Side-chain replacements in a minibinder against a rubrerythrin diiron-binding domain

The target is a rubrerythrin diiron-binding domain-containing protein from Eubacteriales.

Target sequence: MGSATLESIIKIAISIEEKGSKFYALMATRSVNDKIKSIFERLSREELEHKAAFEKLLRYEIENSNEGNITEKEAKLLDSFVKTGVFHQMKTVEDSPVEGPMEALALGILAEKDAILLYQGIYNQASSQVVKDMMSRLLEEEKMHLVELRESMEDMER

Starting binder sequence: MTEEEQFELYEEFKKFAIKYAKENGYISPDIDDNVELDPTSLLILFFEMLATGKLPKFFDSLN

Structure prediction before any mutation:
Amino acid sequence: MGSATLESIIKIAISIEEKGSKFYALMATRSVNDKIKSIFERLSREELEHKAAFEKLLRYEIENSNEGNITEKEAKLLDSFVKTGVFHQMKTVEDSPVEGPMEALALGILAEKDAILLYQGIYNQASSQVVKDMMSRLLEEEKMHLVELRESMEDMER
Amino acid sequence: MTEEEQFELYEEFKKFAIKYAKENGYISPDIDDNVELDPTSLLILFFEMLATGKLPKFFDSLN
């Protein structure tokens, strides 16, 4: 099998979680609404917990290096999505601030959708029950993030 | 891989994804090939093509 294994996708996930945590932390510092600020602070912390979970999963995958078959070309294409897609927008927010809480929530929603899709992909490629169980937990948490962000956006529209 | 090469790869996949989406009935074949699918839709199509073994066709089209 080639070198592009589940390991490569997990490394991408670690990067996504780190970027998401920094994004939510920044949005929290910019929020004047206490409810919105509190949500962003908690999401930032939970994204760091997810990063740590993926770091543990990465060590497991390295030690057991026989799971998931994604080619190196496929992994590079997936990485280009992360670097050029919505996650790139999160990175550039430091240079061009998001205009307000609605835009921040909308960008968070898009990022959570893409994270869910990526993590479902990891689940589908994994043969190990350890990896599948971890991904199931992370998927549920990211889905709850999505719901919470959508509810916050709806509350602001009222 | 350089940032420029990653951007070019992503742009090529966007073009391929439109063609794929037309062929598989996700969008009307009458829609202009210059339409852009959003990043989430592209990620959906990536994983569908991965699961169904269709990504080699994309890489072959780059030659």

All structures and outcomes described here come from computation, and none has been measured experimentally.

Trial 1. The replacement F46Y, in the binder's second helix, gives a poorer predicted binder than the starting design, which remains the parent. F46 lies against L77, L78 and F81 of the target, a hydrophobic patch well suited to an aromatic ring. Tyrosine adds a hydroxyl that needs a polar partner if buried, and this sequence may not position it to find one. The variant has no reliable modelled pose in which to check that inference.

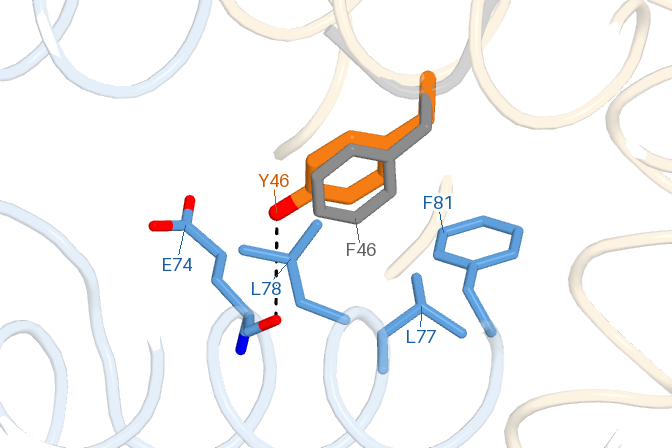
F46Y beside target E74, L77, L78 and F81, with the old side chain in gray, the new one in orange and target residues in blue, as in all close-ups. Throughout, dashed lines are the polar contacts of just the one model drawn; some don't hold up in repeat predictions, and the text doesn't count them.

Trial 2. Y10L, T40S and F59E together score below the parent and are discarded. Binder Y10 covers target S80, F81 and T84, binder T40 hydrogen-bonds to target D114, and binder F59 rests on target K73, E74 and L77. The new binding mode is uncertain. Removing aromatic surface and placing a carboxylate near target E74 are both plausible costs, but their effects cannot be separated.

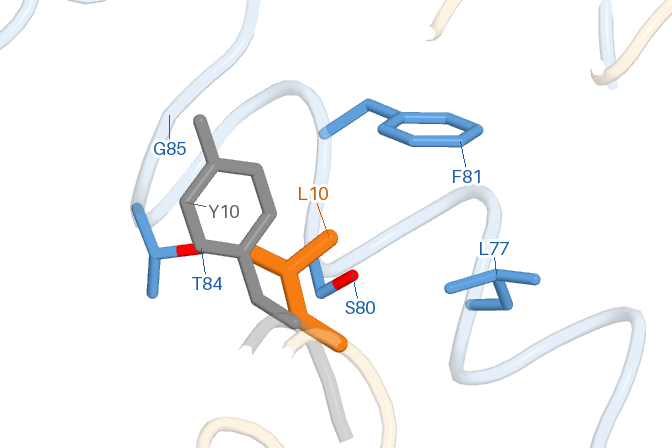
Y10L with target L77, S80, F81, T84 and G85.

Trial 3. With Q6Y, T40V and F47M, the modelled interface improves, and the variant becomes the parent. In the first helix, Q6 meets only target K83, whereas the broader tyrosine extends across K76, D79, S80 and K83. In the second, V40 gives up threonine's hydrogen bond but fits against target F87, M90 and D114, and neighbouring P39 also reaches F87 and M90. The flexible M47 exchanges the phenylalanine's contacts with target L78 and L118 for I9 and Q125, while keeping G121. Broader packing probably accounts for the gain, though no single replacement can be credited.

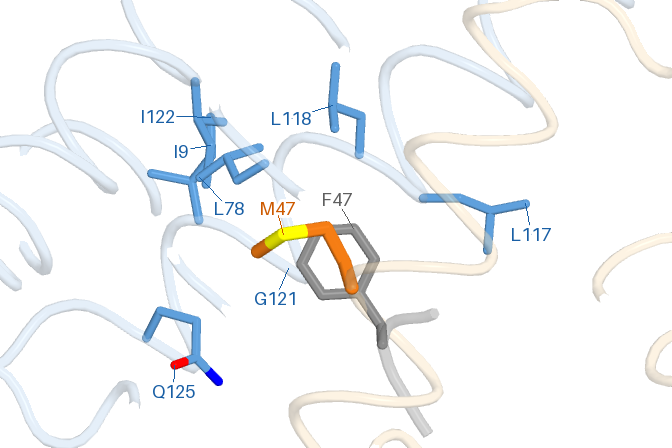
F47M with target I9, L78, L117, L118, G121, I122 and Q125.

Trial 4. The combination of Y6H, F7W and L55F is computed to be unfavorable, so the parent stands. H6 forms a hydrogen bond to target S80 but no longer reaches K76. W7 engages target T84 and V86, where phenylalanine only grazes T84, and F55 adds target L77 to the existing contact with E74. Meanwhile, binder Y10 loses target S80 and T84, and binder P39 loses M90. With gains and losses so mixed, the contacts do not clearly explain the decline.

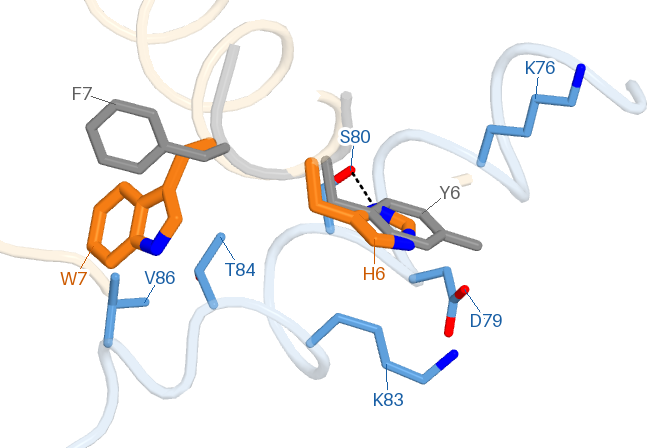
Y6H and F7W with target K76, D79, S80, K83, T84 and V86, the old binder being laid onto the new pose.

Trial 5. L42V, I44V and F46Y, all in the second helix, yield a design that is expected to be a stronger binder, and it becomes the parent. V42 keeps leucine's contact with target F81. The smaller V44 touches target G121 in place of D114, L117 and L118, while binder V40 picks up L117 and L118. Y46 retains the patch of target L77, L78 and F81, and its hydroxyl now hydrogen-bonds to the backbone of target E74. Since F46Y alone is unfavorable in trial 1, its value seems to depend on context: the replacements made since then may let the helix sit where the hydroxyl has a partner. The new pose also brings binder D38 close to the similarly charged target D114.

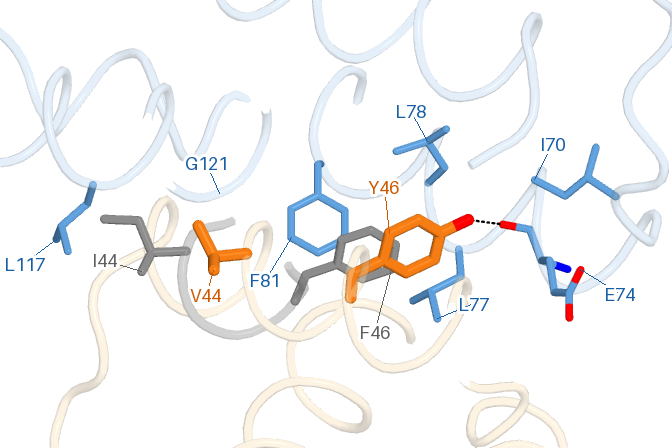
F46Y and I44V with target I70, E74, L77, L78, F81, L117 and G121.

Trial 6. After L9V, S41K and V44I, the modelled interface deteriorates sharply, and the parent is retained. Binder residue 9 shifts from target K76 and L77 to L77 and S80. K41 forms a salt bridge with target D114, where serine merely brushes L117. I44 meets target L117 instead of G121, and binder V40 loses L118. Isoleucine occupies position 44 in earlier parents, so it is not inherently incompatible. The cause is unresolved, but the new salt bridge does not protect the design.

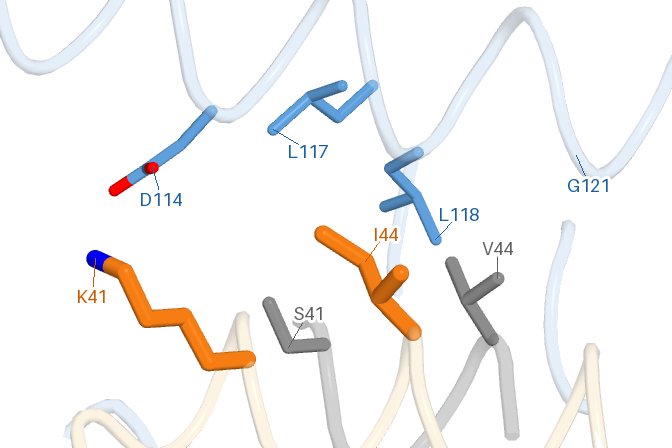
V44I and S41K with target D114, L117, L118 and G121.

Trial 7. L50K, late in the second helix, scores level with the parent and is not adopted. Like leucine, lysine lies against target T5 and E74, and it adds a salt bridge to E74. However, binder Y46 loses its hydrogen bond to the E74 backbone and its contact with target F81, and binder V44 leaves target G121. The gain and the losses appear to cancel.

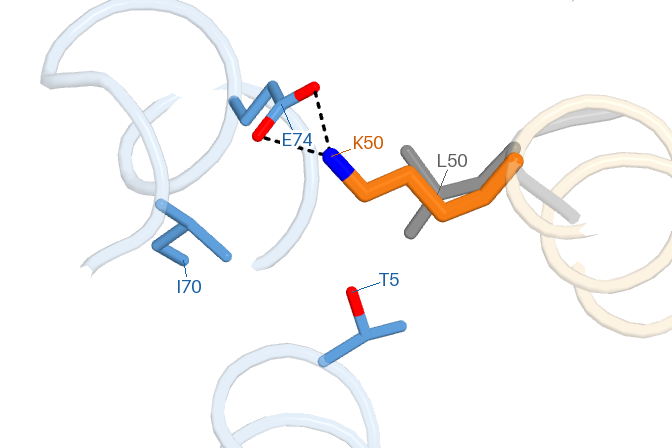
L50K with target T5, I70 and E74.

Trial 8. Y6V, F7T and L55K produce a much poorer predicted binder, leaving the parent in place. Binder Y6 spans target D79, S80 and K83, binder F7 contacts T84, and L55, in the third helix, contacts E74. The variant cannot be placed on the target with confidence. Short, β-branched residues offer less surface than aromatic rings and favor helices less, so the first helix may suffer, although L55K could also contribute.

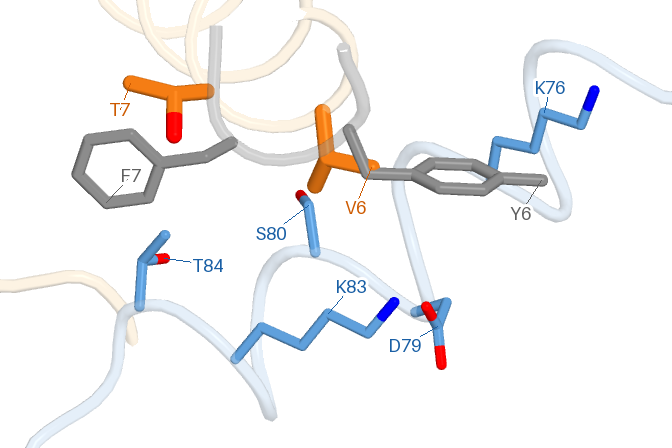
Y6V and F7T with target K76, D79, S80, K83 and T84.

Trial 9. Y6E, V40I and M47F score far below the parent and are set aside. No dependable pose emerges. Glutamate replaces the ring at position 6 with a negative charge near target D79, and isoleucine adds bulk where V40 already fits among target F87, M90, D114, L117 and L118. Phenylalanine, although accommodated in the starting design, may be too rigid for the space M47 now occupies against target M1, I9, G121 and I122. Any of these could be responsible.

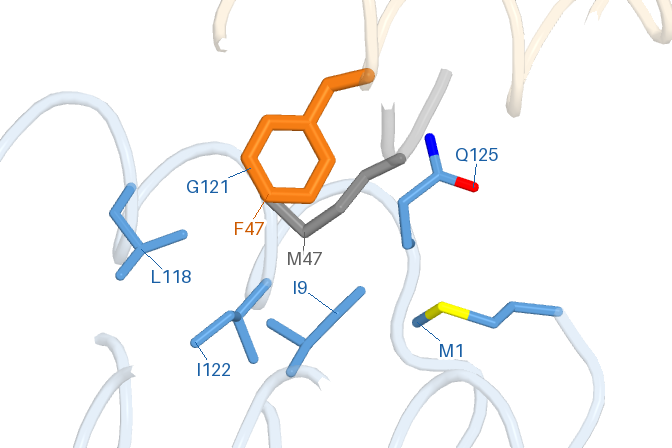
M47F with target M1, I9, L118, G121, I122 and Q125.

Trial 10. The set L9S, Y46W and M47Q is computed to be strongly unfavorable and is dropped. The variant's position on the target is unresolved. Serine removes most of the side chain lying against target K76 and L77, tryptophan lacks the hydroxyl that reaches the target E74 backbone, and glutamine brings a polar amide to methionine's largely nonpolar surroundings. The loss cannot be apportioned among them.

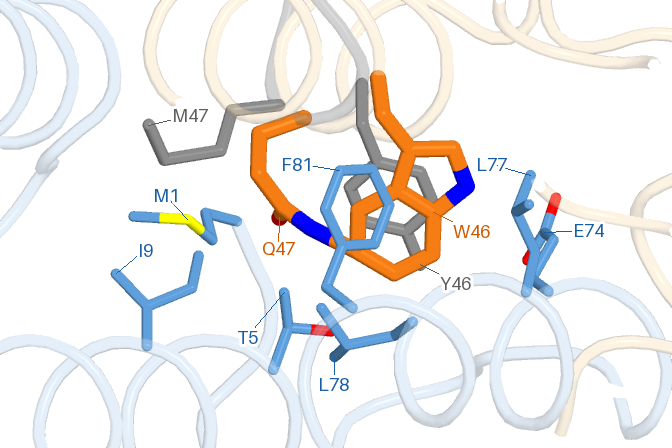
M47Q and Y46W with target M1, T5, I9, E74, L77, L78 and F81, the variant being laid onto the earlier design's pose.

Trial 11. M47A alone is expected to make a far weaker binder, and the parent keeps its methionine. That side chain reaches target M1, I9, G121 and I122, whereas the alanine variant has no well-defined pose. Because the replacement is isolated, it shows that position 47 matters in this parent, probably because a long nonpolar chain fills space that a methyl group leaves empty.

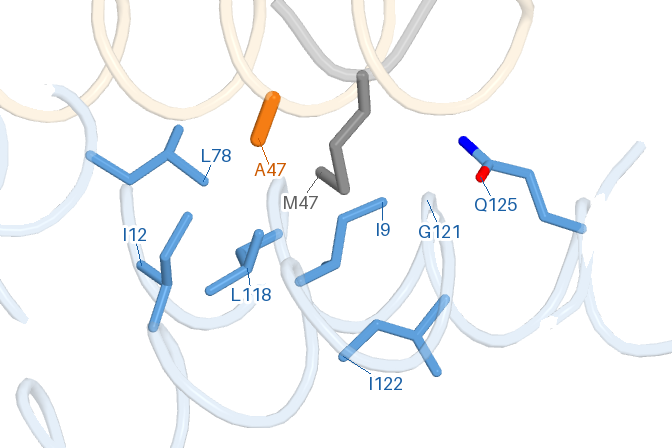
M47A with target I9, I12, L78, L118, G121, I122 and Q125.

Trial 12. Under E3D, L43N and A51T, the modelled interface deteriorates severely, and none is carried forward. Binder E3 and A51 only skim target K83 and Q125, respectively, while binder L43 sits among target I12, F81 and F87. The new arrangement is uncertain, but L43N is the likeliest cause, since these hydrocarbon side chains offer an amide no good hydrogen-bonding partners.

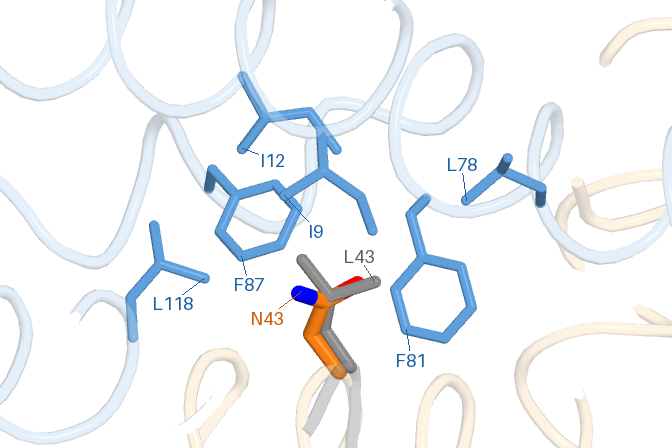
L43N with target I9, I12, L78, F81, F87 and L118, the variant being laid onto the earlier design's pose.

Trial 13. L9F, in the first helix, scores far below the parent and is not kept. Leucine lies against target K76 and L77, and with phenylalanine the complex is no longer modelled convincingly. Hydrophobicity alone therefore seems insufficient here. The larger, flat ring may fit poorly against the target helix or disturb the binder's own packing.

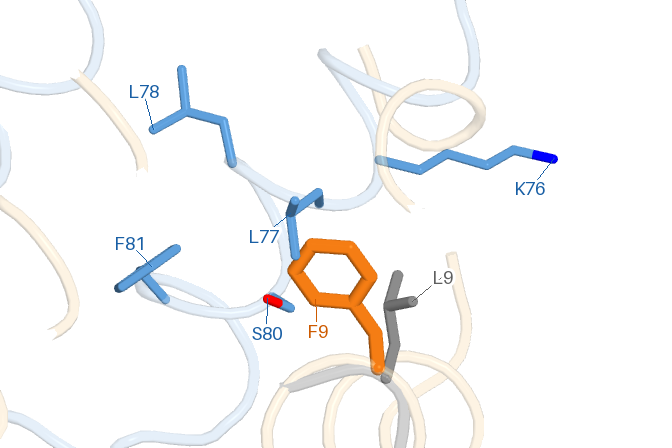
L9F with target K76, L77, L78, S80 and F81, the variant being laid onto the earlier design's pose.

Trial 14. D38S, in the loop before the second helix, gives a better predicted binder and becomes the parent. Aspartate holds a negative charge close to target D114, whereas serine is neutral and hydrogen-bonds to that residue. Turning a repulsion into an attraction is the probable source of the gain, which comes despite binder V44 losing contact with target G121.

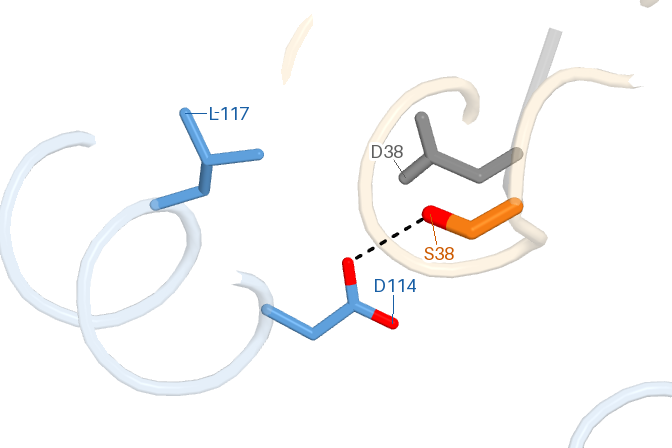
D38S with target D114 and L117.

Trial 15. Y10L, M47A and L50D are computed to be highly unfavorable, and the parent is unchanged. No trustworthy pose is obtained. M47A is already very costly alone in trial 11 and may suffice to explain this. In addition, Y10L removes a ring from target F81 and V86, and L50D puts a negative charge where leucine meets target T5, I70 and the acidic E74.

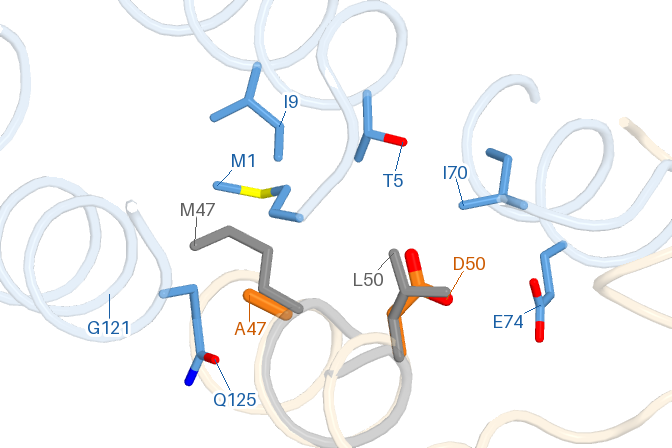
M47A and L50D with target M1, T5, I9, I70, E74, G121 and Q125, the variant being laid onto the earlier design's pose.

Trial 16. Y26Q, E48Q and L50K leave predicted binding essentially unchanged, so the parent stays. Binder position 26, in a loop, makes no persistent target contact with either side chain, and position 48 only grazes target Q125 before and after. K50 keeps target T5, loses I70 and forms a salt bridge with E74. As in trial 7, binder Y46 loses its backbone hydrogen bond and its contact with target F81, suggesting the same trade.

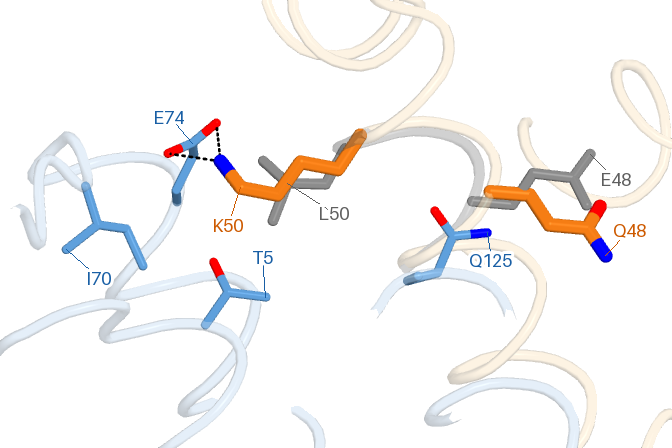
L50K and E48Q with target T5, I70, E74 and Q125.

Trial 17. With E3D, Y10R and L43Y, the design is expected to be a much weaker binder and is discarded. Its binding mode is unclear. E3 has little contact with the target, but arginine introduces a charge where Y10 meets target F81 and V86, and tyrosine brings bulk and a hydroxyl to leucine's site among target I12, F81 and F87. Read with trial 12, this suggests a need for a moderately sized nonpolar residue at position 43, although both variants also carry E3D and neither isolates that position.

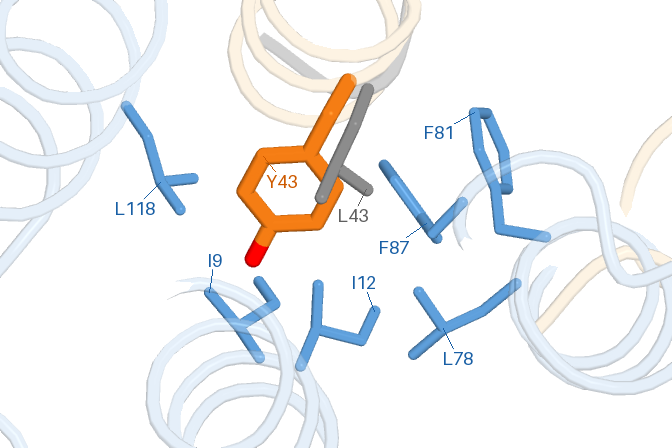
L43Y with target I9, I12, L78, F81, F87 and L118, the variant being laid onto the earlier design's pose.

Trial 18. Y20F, S41A and L50K score about the same as the parent and are not adopted. Binder position 20 has no lasting target contact in either form, and A41 remains at the margin, brushing target L117 but no longer D114. K50 again forms a salt bridge with target E74, and binder Y46 again loses its hydrogen bond to that residue's backbone. The recurrence suggests that these interactions compete.

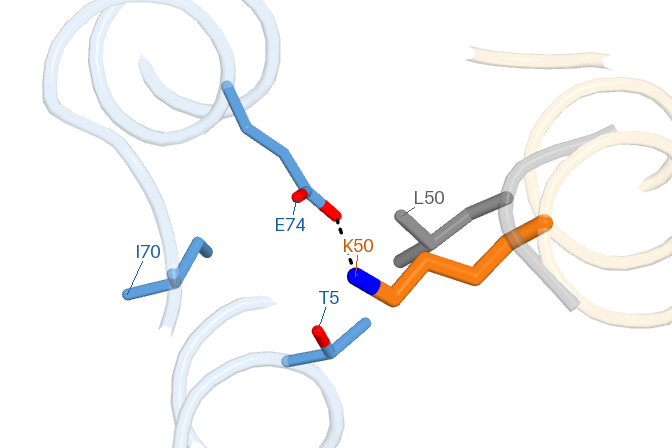
L50K with target T5, I70 and E74.

The best design overall is that of trial 14, which carries Q6Y, D38S, T40V, L42V, I44V, F46Y and F47M. It is a far better predicted binder than the starting design, and its interface is modelled with confidence.

Final binder sequence: MTEEEYFELYEEFKKFAIKYAKENGYISPDIDDNVELSPVSVLVLYMEMLATGKLPKFFDSLN

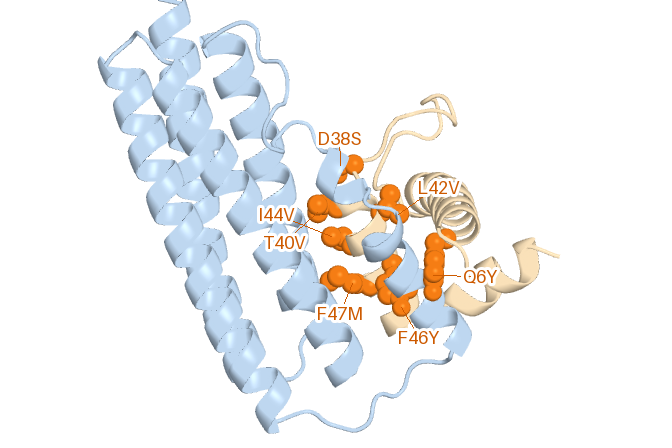
The whole final complex, with the target in pale blue, the binder in pale orange and side chains that differ from the start as orange spheres.

The predictions favor a binder whose second helix lays well-fitted hydrophobic side chains against this target. A long, flexible methionine at binder position 47 reaches target M1, I9, G121 and I122, and leucine at 43 sits among I12, F81 and F87. Compact valines at 40, 42 and 44 complete this face, although they are introduced only alongside other replacements. Binder position 46 suits an aromatic ring over target L77, L78 and F81, with tyrosine favored only where its hydroxyl can reach the E74 backbone. From the first helix, the models favor leucine at 9 against target L77 and aromatic residues at 6, 7 and 10 along target D79 to V86. The unaltered F13 and F58, together with F59, also cover target L77. Beside target D114, a small, neutral hydrogen-bond donor is preferred at binder position 38.

The predictions most clearly disfavor alanine at binder position 47, phenylalanine at 9 and a negative charge at 38. Combined replacements also caution against polar or bulky residues at 43 and against removing the aromatic rings of the first helix. Added salt bridges to target E74 or D114 bring no computed advantage in the variants that form them, whereas preserved packing and relief of charge repulsion are associated with better predicted binding.